# Redesigning a nanobody against a Gilliamella integrase protein

Our target is a phage integrase central domain-containing protein from an unclassified Gilliamella, possibly just one domain of it.

Target sequence: MFFLSKLFKSTKPQTVNQWLDEYIKILDGRNLKPKTIEIKTYLIKVIRQQIGDNPLPQITPPDISKIIKIYTDQDKAPSAKCMYHLLKDVFREAYAHGWNDRNPAEP

Starting nanobody, numbered sequentially along the chain: QVQLVESGGGLVQVGGSLRLSCVVSGSISRFDLMGWYRQAPGKRREMVADITFSGITDYAGSVKGRFTISRDNAKKTSYLQMNNVKPEDTGVYYCRLSGGGDYWGQGTQVTVSS

Modelled complex:
């Protein structure tokens, strides 16, 4: 009768977009200030635009750096820092869930 | 599970006004953007406006100053107020809920007549 537990497990996310859909449920459960929610909403939009369709386990440190460069090219150092911290958390959670072998945002 | 229903489309004269509504059934996240997109025949679907949970807005340059997006989080509804409409505003308008997922409405026709 335990085959039912397999029917209720979520499927492994294949793409960054599929993982972000689950990651946002995790964020939504946190006690975040309204300004933090607003900032992360727009940062996630950028992540989806840049790597959303990419296979989740194939994201590399150069992929992370390229996203950060969007902000540094615009002289937006505070936004670059916020994006980097978000990307670290996104992939830390993916690693903690077993979806990635490493966190590509960690040195 | 999440469904979006647009309403308020129709025929409007050049320089006139029209208000579109989009009601979401199902769960909404505080990270969900509510947005409006449009598609003219033979053209790609383009962003018109979006709005965060806290009410911060973004607009396409072609509609800035003429269109206003708003949302009512209690009613799970977004609104697009279209003022001073032009012939190039003609198209099918789609609402979008994006963030924790990506959902689209069925579309509502807006036709601007001279």
């Amino acid at each position: 009768m335990f085959f039912l537990s397999k029917l209720f497990k979520s499927t492994k996310p294949q793409t960054v977009n599929q993982w972000l859909d689950e990651y946002i449920k995790i964020l939504d459960g946190r006690n975040l200030k309204p300004k933090t929610i607003e900032i992360k909403t727009y940062l996630i939009k950028v992540i989806r635009q840049q790597i959303g369709d990419n296979p989740l386990p194939q994201i590399t440190p150069p992929d992370i750096s390229k996203i950060i460069k969007i902000y540094t090219d615009q002289d937006k150092a505070p936004s670059a820092k916020c994006m980097y911290h978000l990307l670290k958390d996104v992939f830390r959670e993916a690693y903690a869930h077993g979806w990635n072998d490493r966190n590509p945002a960690e040195p | 599970q999440v469904q979006l229903v647009e309403s308020g489309g129709g025929l409007v004269q050049v320089g006139g006004s029209l208000r579109l509504s989009c009601v979401v059934s199902g769960s909404i996240s505080r990270f969900d953007l509510m947005g409006w997109y449009r598609q003219a025949p033979g053209k790609r679907r383009e962003m018109v406006a979006d709005i965060t949970f806290s009410g911060i807005t973004d607009y396409a340059g072609s509609v800035k100053g003429r269109f206003t997006i708003s949302r009512d989080n209690a009613k799970k509804t977004s609104y697009l107020q279209m003022n001073n409409v032009k012939p190039e505003d003609t198209g099918v308008y789609y609402c979008r809920l994006s963030g924790g997922g990506d959902y689209w409405g069925q579309g509502t026709q807006v036709t601007v007549s001279s």

All the structures and binding effects we discuss are computed, not measured.

## Trial 1: Phe31Leu + Thr57Phe

Predicted affinity after Phe31Leu + Thr57Phe falls below that of the working design, for now our starting nanobody. In CDR1, Phe31 rests against the target's Ile24, Leu27, Asp28, Leu32 and Ile37, while Thr57 in CDR2 only grazes its Tyr42. Leucine may underfill that largely hydrophobic patch, but the variant has no reliable pose to inspect.

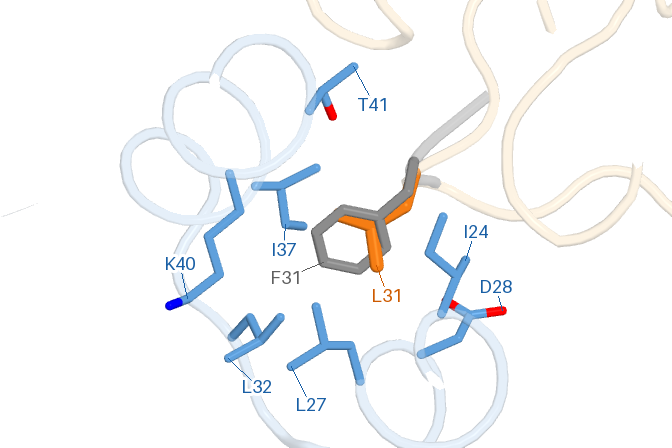
Phe31Leu near the target's Ile24, Leu27 and Ile37, with the old side chain gray, the new one orange and target residues blue. The close-ups each come from a single predicted structure, whose polar contacts are dashed; some don't hold up in repeat predictions, and the text doesn't count them.

## Trial 2: Asp50Tyr + Gly101Trp

Asp50Tyr + Gly101Trp appears, in the model, to impair binding. Tyrosine cannot reproduce the salt bridge from Asp50 in CDR2 to the target's Lys45. Tryptophan adds bulk in CDR3, where Gly101 just brushes the target's Asp21. Either could explain why the placement becomes uncertain.

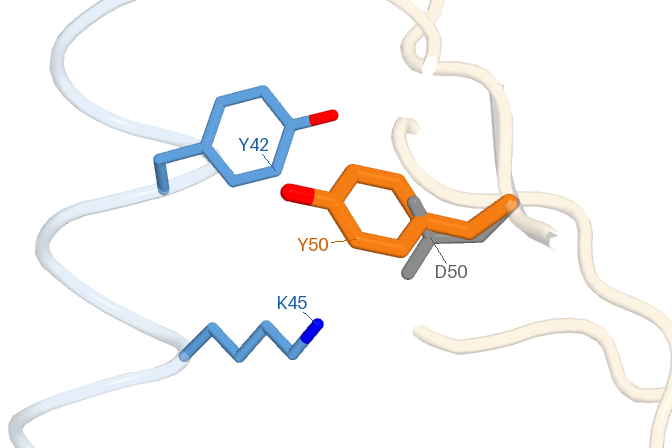
Asp50Tyr, overlaid on the earlier pose, beside the target's Tyr42 and Lys45.

## Trial 3: Phe31Ile + Thr57Ser

Binding-wise, the Phe31Ile + Thr57Ser variant is predicted to be impaired. Again we get no dependable pose. Serine only trims a marginal residue, so suspicion falls on isoleucine, which is hydrophobic but lacks phenylalanine's broad, flat face.

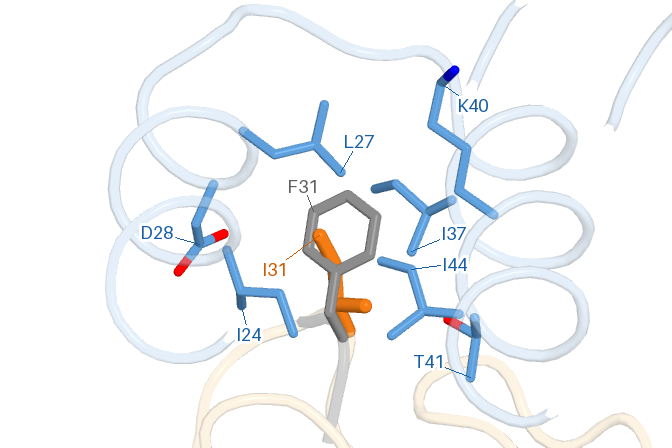
Phe31Ile among the target's Ile24, Leu27 and Ile37.

## Trial 4: Arg30Ser + Leu33Glu

Here Arg30Ser + Leu33Glu lowers predicted binding. Our Arg30 forms a salt bridge with the target's Asp28, hydrogen-bonds to the backbone of its Asp28 and Arg30, and leans on its Ile37. Serine is too short to do all that. Glutamate, meanwhile, puts charge where Leu33 meets the target's Thr41, Tyr42 and Lys45. No convincing pose emerges.

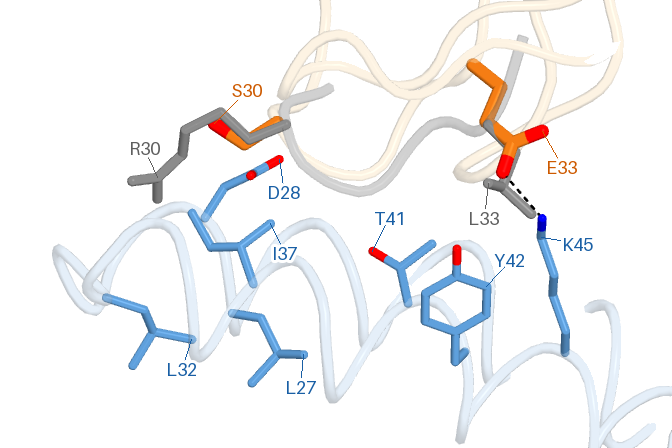
Arg30Ser + Leu33Glu with the target's Asp28, Ile37, Tyr42 and Lys45.

## Trial 5: Phe31Met + Gly101Pro

Computed affinity after Phe31Met + Gly101Pro stands below that of the working design. Methionine trades a rigid ring for a flexible chain, and proline restricts the CDR3 backbone. With the pose unresolved, we cannot separate their effects.

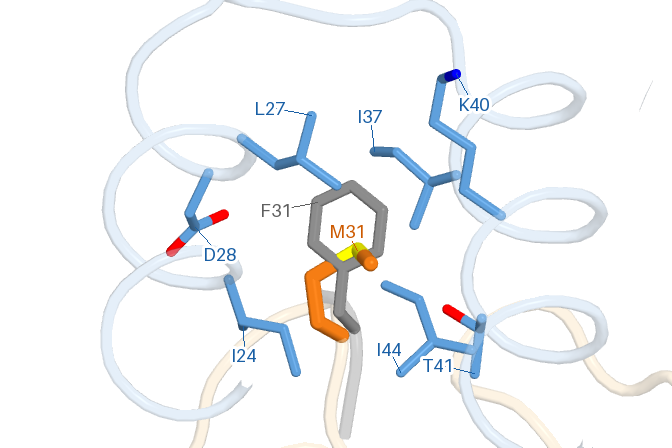
Phe31Met facing the target's Ile24, Leu27 and Ile37.

## Trial 6: Arg30Lys + Phe31Ser

Arg30Lys + Phe31Ser is predicted to weaken binding. Lysine keeps the charge but loses arginine's spread of hydrogen-bond donors, and serine offers the hydrophobic patch very little. Together they probably loosen CDR1, though the model cannot place this variant with confidence.

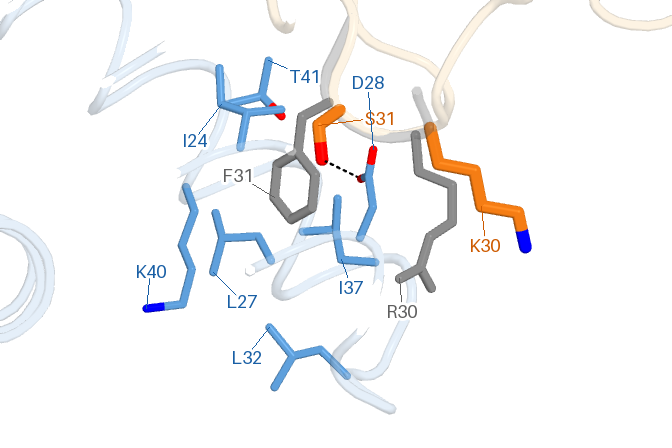
Arg30Lys + Phe31Ser near the target's Leu27, Asp28 and Ile37.

## Trial 7: Asp50Ala + Gly101Asn

For binding, the Asp50Ala + Gly101Asn variant comes out worse in the prediction. The pose is doubtful even with a small residue at position 50, which may point to the lost charge opposite the target's Lys45. Notice, though, that Gly101 is replaced again too.

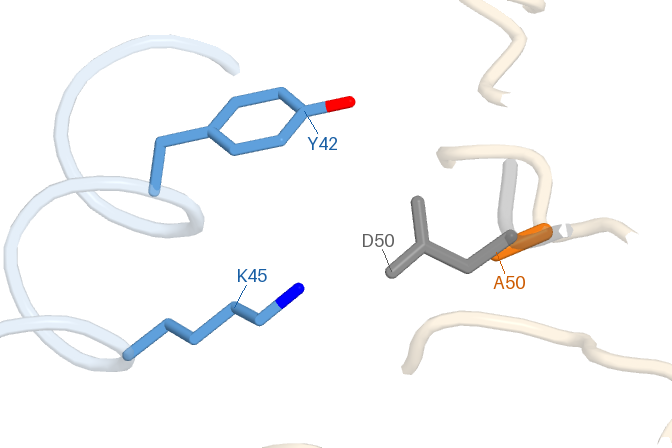
Asp50Ala beside the target's Tyr42 and Lys45.

## Trial 8: Leu33Gln + Gly100Lys

Here Leu33Gln + Gly100Lys reduces modelled binding. Glutamine makes a nonpolar contact polar, and lysine brings a long, charged chain to where Gly100 skims the target's Asp21 and Ile24. Without a trustworthy pose, either remains a suspect, and we still hold the starting sequence.

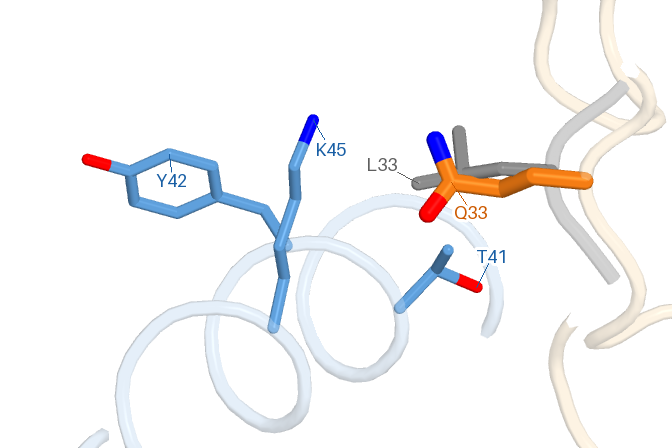
Leu33Gln with the target's Thr41, Tyr42 and Lys45.

## Trial 9: Thr52Tyr + Ile56Arg

Predicted affinity after Thr52Tyr + Ile56Arg stands far above that of the working design. In CDR2, Thr52 touches the target's Tyr42, whereas tyrosine reaches its Thr41 as well. Arg56 gives up isoleucine's contact with Tyr42 but stays against the target's Glu38, where positive charge should be welcome, though no salt bridge appears. Our Phe31 also gains the target's Thr41, while Leu33 leaves its Tyr42. Broader packing and better charge matching may both contribute, and we carry both replacements forward.

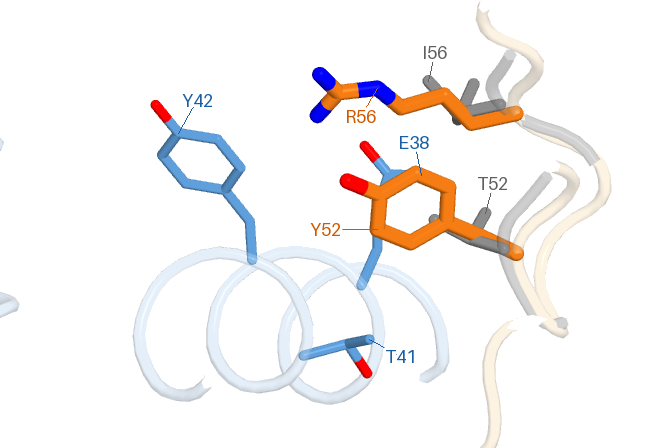
Thr52Tyr + Ile56Arg with the target's Glu38, Thr41 and Tyr42.

## Trial 10: Ser98Gln + Gly100Ala

Ser98Gln + Gly100Ala appears, by computation, to improve binding. Where glycine makes only glancing contact, alanine's methyl group settles against the target's Ile24 and Lys25. Ser98 has no stable partner, and glutamine just reaches the target's Arg48. Our Leu33 also sits more firmly on its Lys45. Filling a small gap is a plausible explanation, though alanine is not tested alone. Both replacements join the working design.

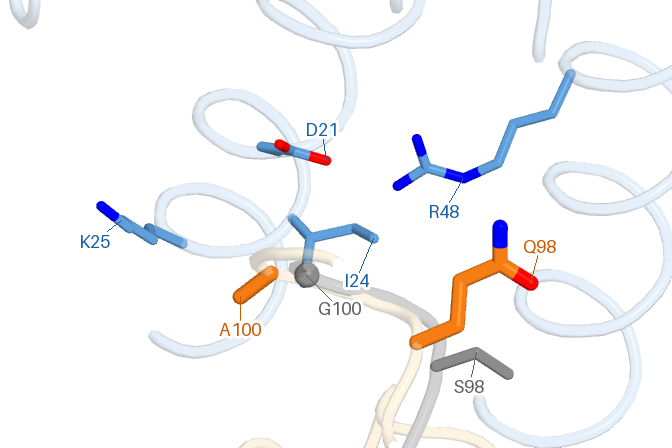
Ser98Gln + Gly100Ala with the target's Ile24, Lys25 and Arg48.

## Trial 11: Arg30Ile + Asp50Asn

Binding-wise, the Arg30Ile + Asp50Asn variant is predicted to be greatly impaired. These neutral side chains cannot form the salt bridges to the target's Asp28 and Lys45, and isoleucine also forfeits arginine's hydrogen bonds to the target backbone. That combined loss may be why no credible pose remains.

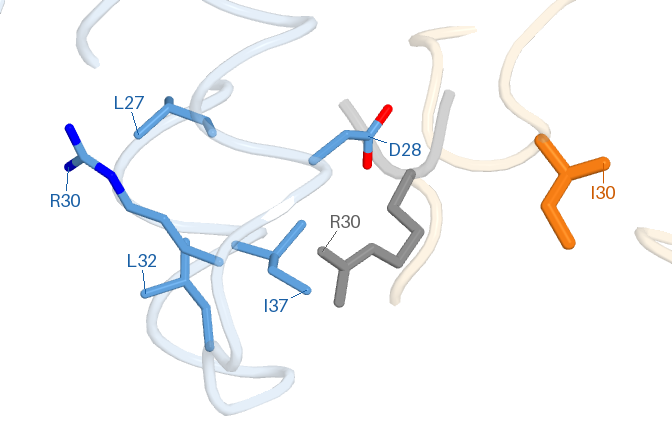
Arg30Ile, overlaid on the earlier pose, near the target's Asp28, Arg30 and Ile37.

## Trial 12: Gln98Lys + Ala100Ile

Here Gln98Lys + Ala100Ile lowers computed binding. Isoleucine meets the same target residues as alanine, Ile24 and Lys25, so its bulk finds no new partner. Lys98 loses glutamine's light touch on the target's Arg48, perhaps through charge repulsion, and our Leu33 slips off its Lys45.

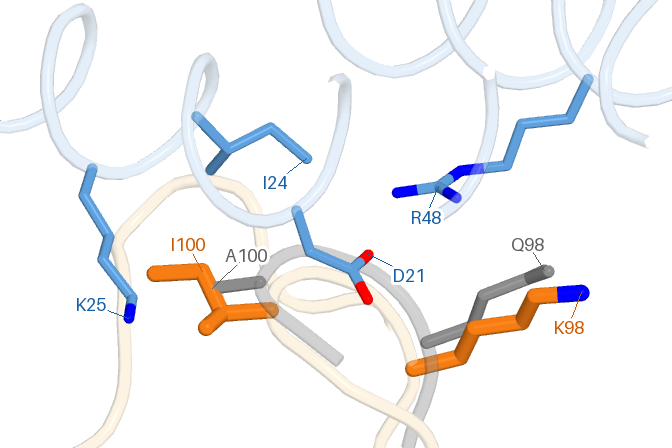
Gln98Lys + Ala100Ile with the target's Ile24, Lys25 and Arg48.

## Trial 13: Ser29Leu + Gly101Leu

Modelled affinity after Ser29Leu + Gly101Leu stands far below that of the working design. Leu29 lies against the target's Ile24, Lys25 and Asp28, but sacrifices serine's hydrogen bond to Asp28. Leu101 finds no lasting contact. The new packing may be poor payment for that bond, or CDR3 may need glycine's flexibility.

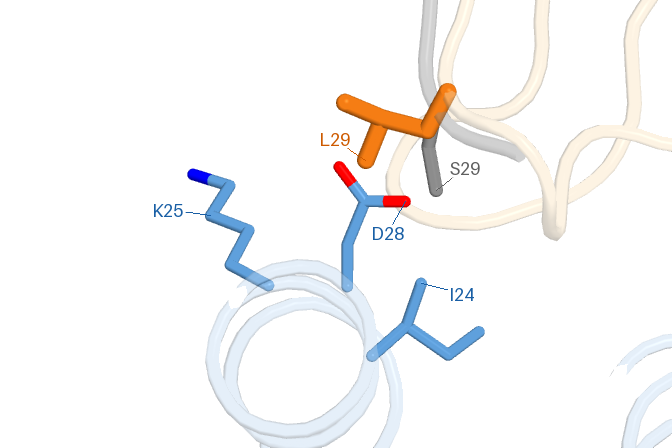
Ser29Leu against the target's Ile24, Lys25 and Asp28.

## Trial 14: Phe31Ile + Gly101Tyr

Phe31Ile + Gly101Tyr is expected to impair binding severely. We remove the ring that now spans the target's patch from Ile24 to Thr41, and put another in place of a barely engaged glycine. As with the earlier Phe31Ile variant, the pose is unreliable, which suggests that shape matters at position 31.

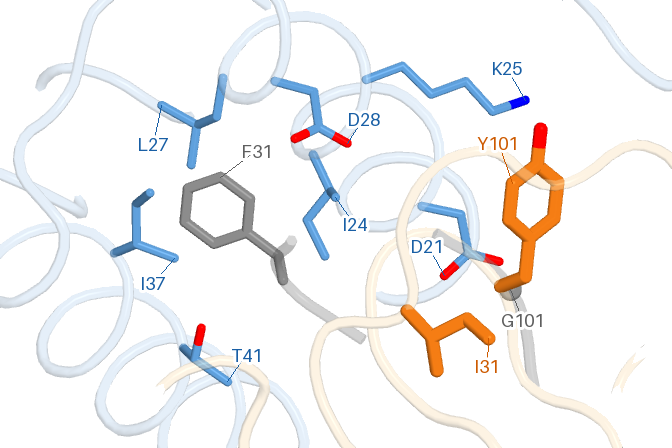
Phe31Ile + Gly101Tyr, overlaid on the earlier pose, near the target's Asp21, Ile24 and Ile37.

## Trial 15: Leu33Ile + Tyr52Trp

In predicted binding, the Leu33Ile + Tyr52Trp variant is essentially unchanged. Ile33 keeps the target's Lys45 and adds its Thr41. Trp52 keeps Thr41 and Tyr42 and extends to the target's Glu38 and Lys45, while our Arg30 gains packing on its Asp28. But Asp50 loses its salt bridge, so gains and losses may cancel. The working design stays as it is.

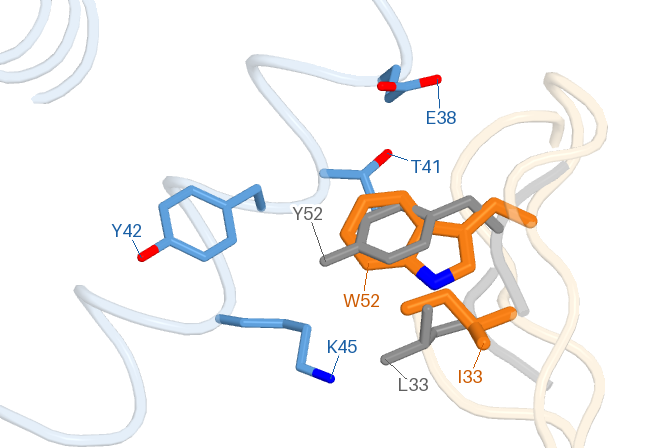
Leu33Ile + Tyr52Trp with the target's Glu38, Thr41, Tyr42 and Lys45.

## Trial 16: Phe31Leu + Tyr52Thr

Here Phe31Leu + Tyr52Thr lowers predicted binding. Leu31 holds much of the hydrophobic patch but misses the target's Leu32 and Thr41, and Thr52 keeps Thr41 but loses Tyr42. Our Gln98 gains packing on the target's Arg48, while Ser54 loses packing on its Glu38 and Ala100 on its Ile24. Removing both rings seems to leave a looser fit.

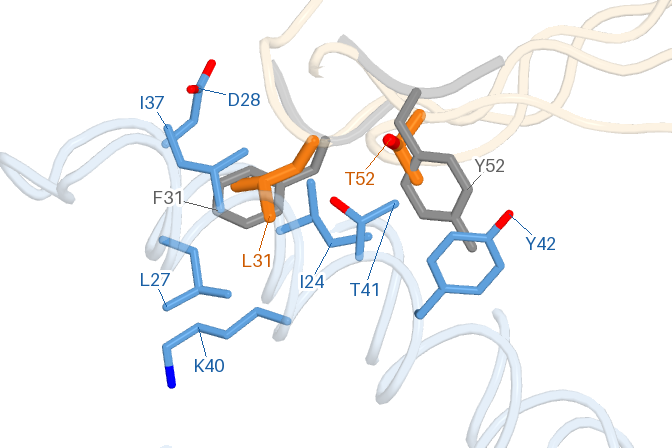
Phe31Leu + Tyr52Thr with the target's Ile24, Ile37, Thr41 and Tyr42.

## What this target wants

The best design overall carries Thr52Tyr + Ile56Arg + Ser98Gln + Gly100Ala. It is predicted to bind far better than the start, with moderate confidence in its interface.

Final sequence: QVQLVESGGGLVQVGGSLRLSCVVSGSISRFDLMGWYRQAPGKRREMVADIYFSGRTDYAGSVKGRFTISRDNAKKTSYLQMNNVKPEDTGVYYCRLQGAGDYWGQGTQVTVSS

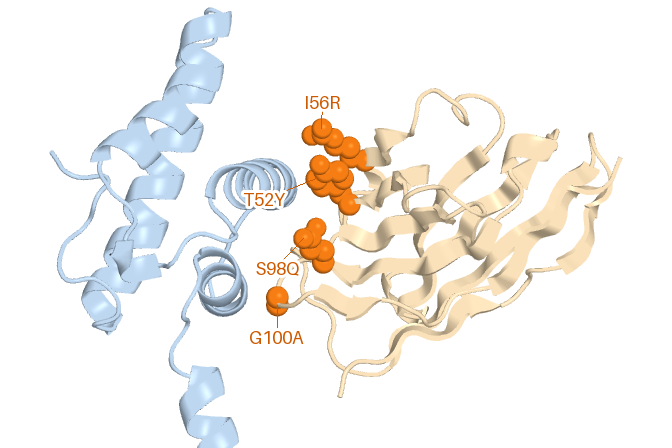
The final complex, with the target pale blue, the nanobody pale orange and the replaced side chains as orange spheres.

Since replacements always come in pairs, our lessons about single positions are inferences. In CDR1, the predictions favor Ser29 and Arg30 bonding to the target's Asp28, Phe31 covering its hydrophobic patch, and a nonpolar residue at position 33 against its Lys45.

In CDR2, they favor an aromatic ring at position 52 over the target's Thr41 and Tyr42, with Ser54 and Arg56 beside its Glu38. Asp50 suits the target's Lys45, although extra packing may offset losing that bridge. In CDR3, they favor small residues: Gly99, whose backbone hydrogen-bonds to the target's Arg48, Ala100 against its Ile24 and Lys25, and Gly101. Neutral Gln98 sits alongside them.

The predictions argue against removing the aromatic rings, stripping away the polar contacts to the target's Asp28, making position 33 polar, placing lysine at 98, or adding bulk at 100 and 101.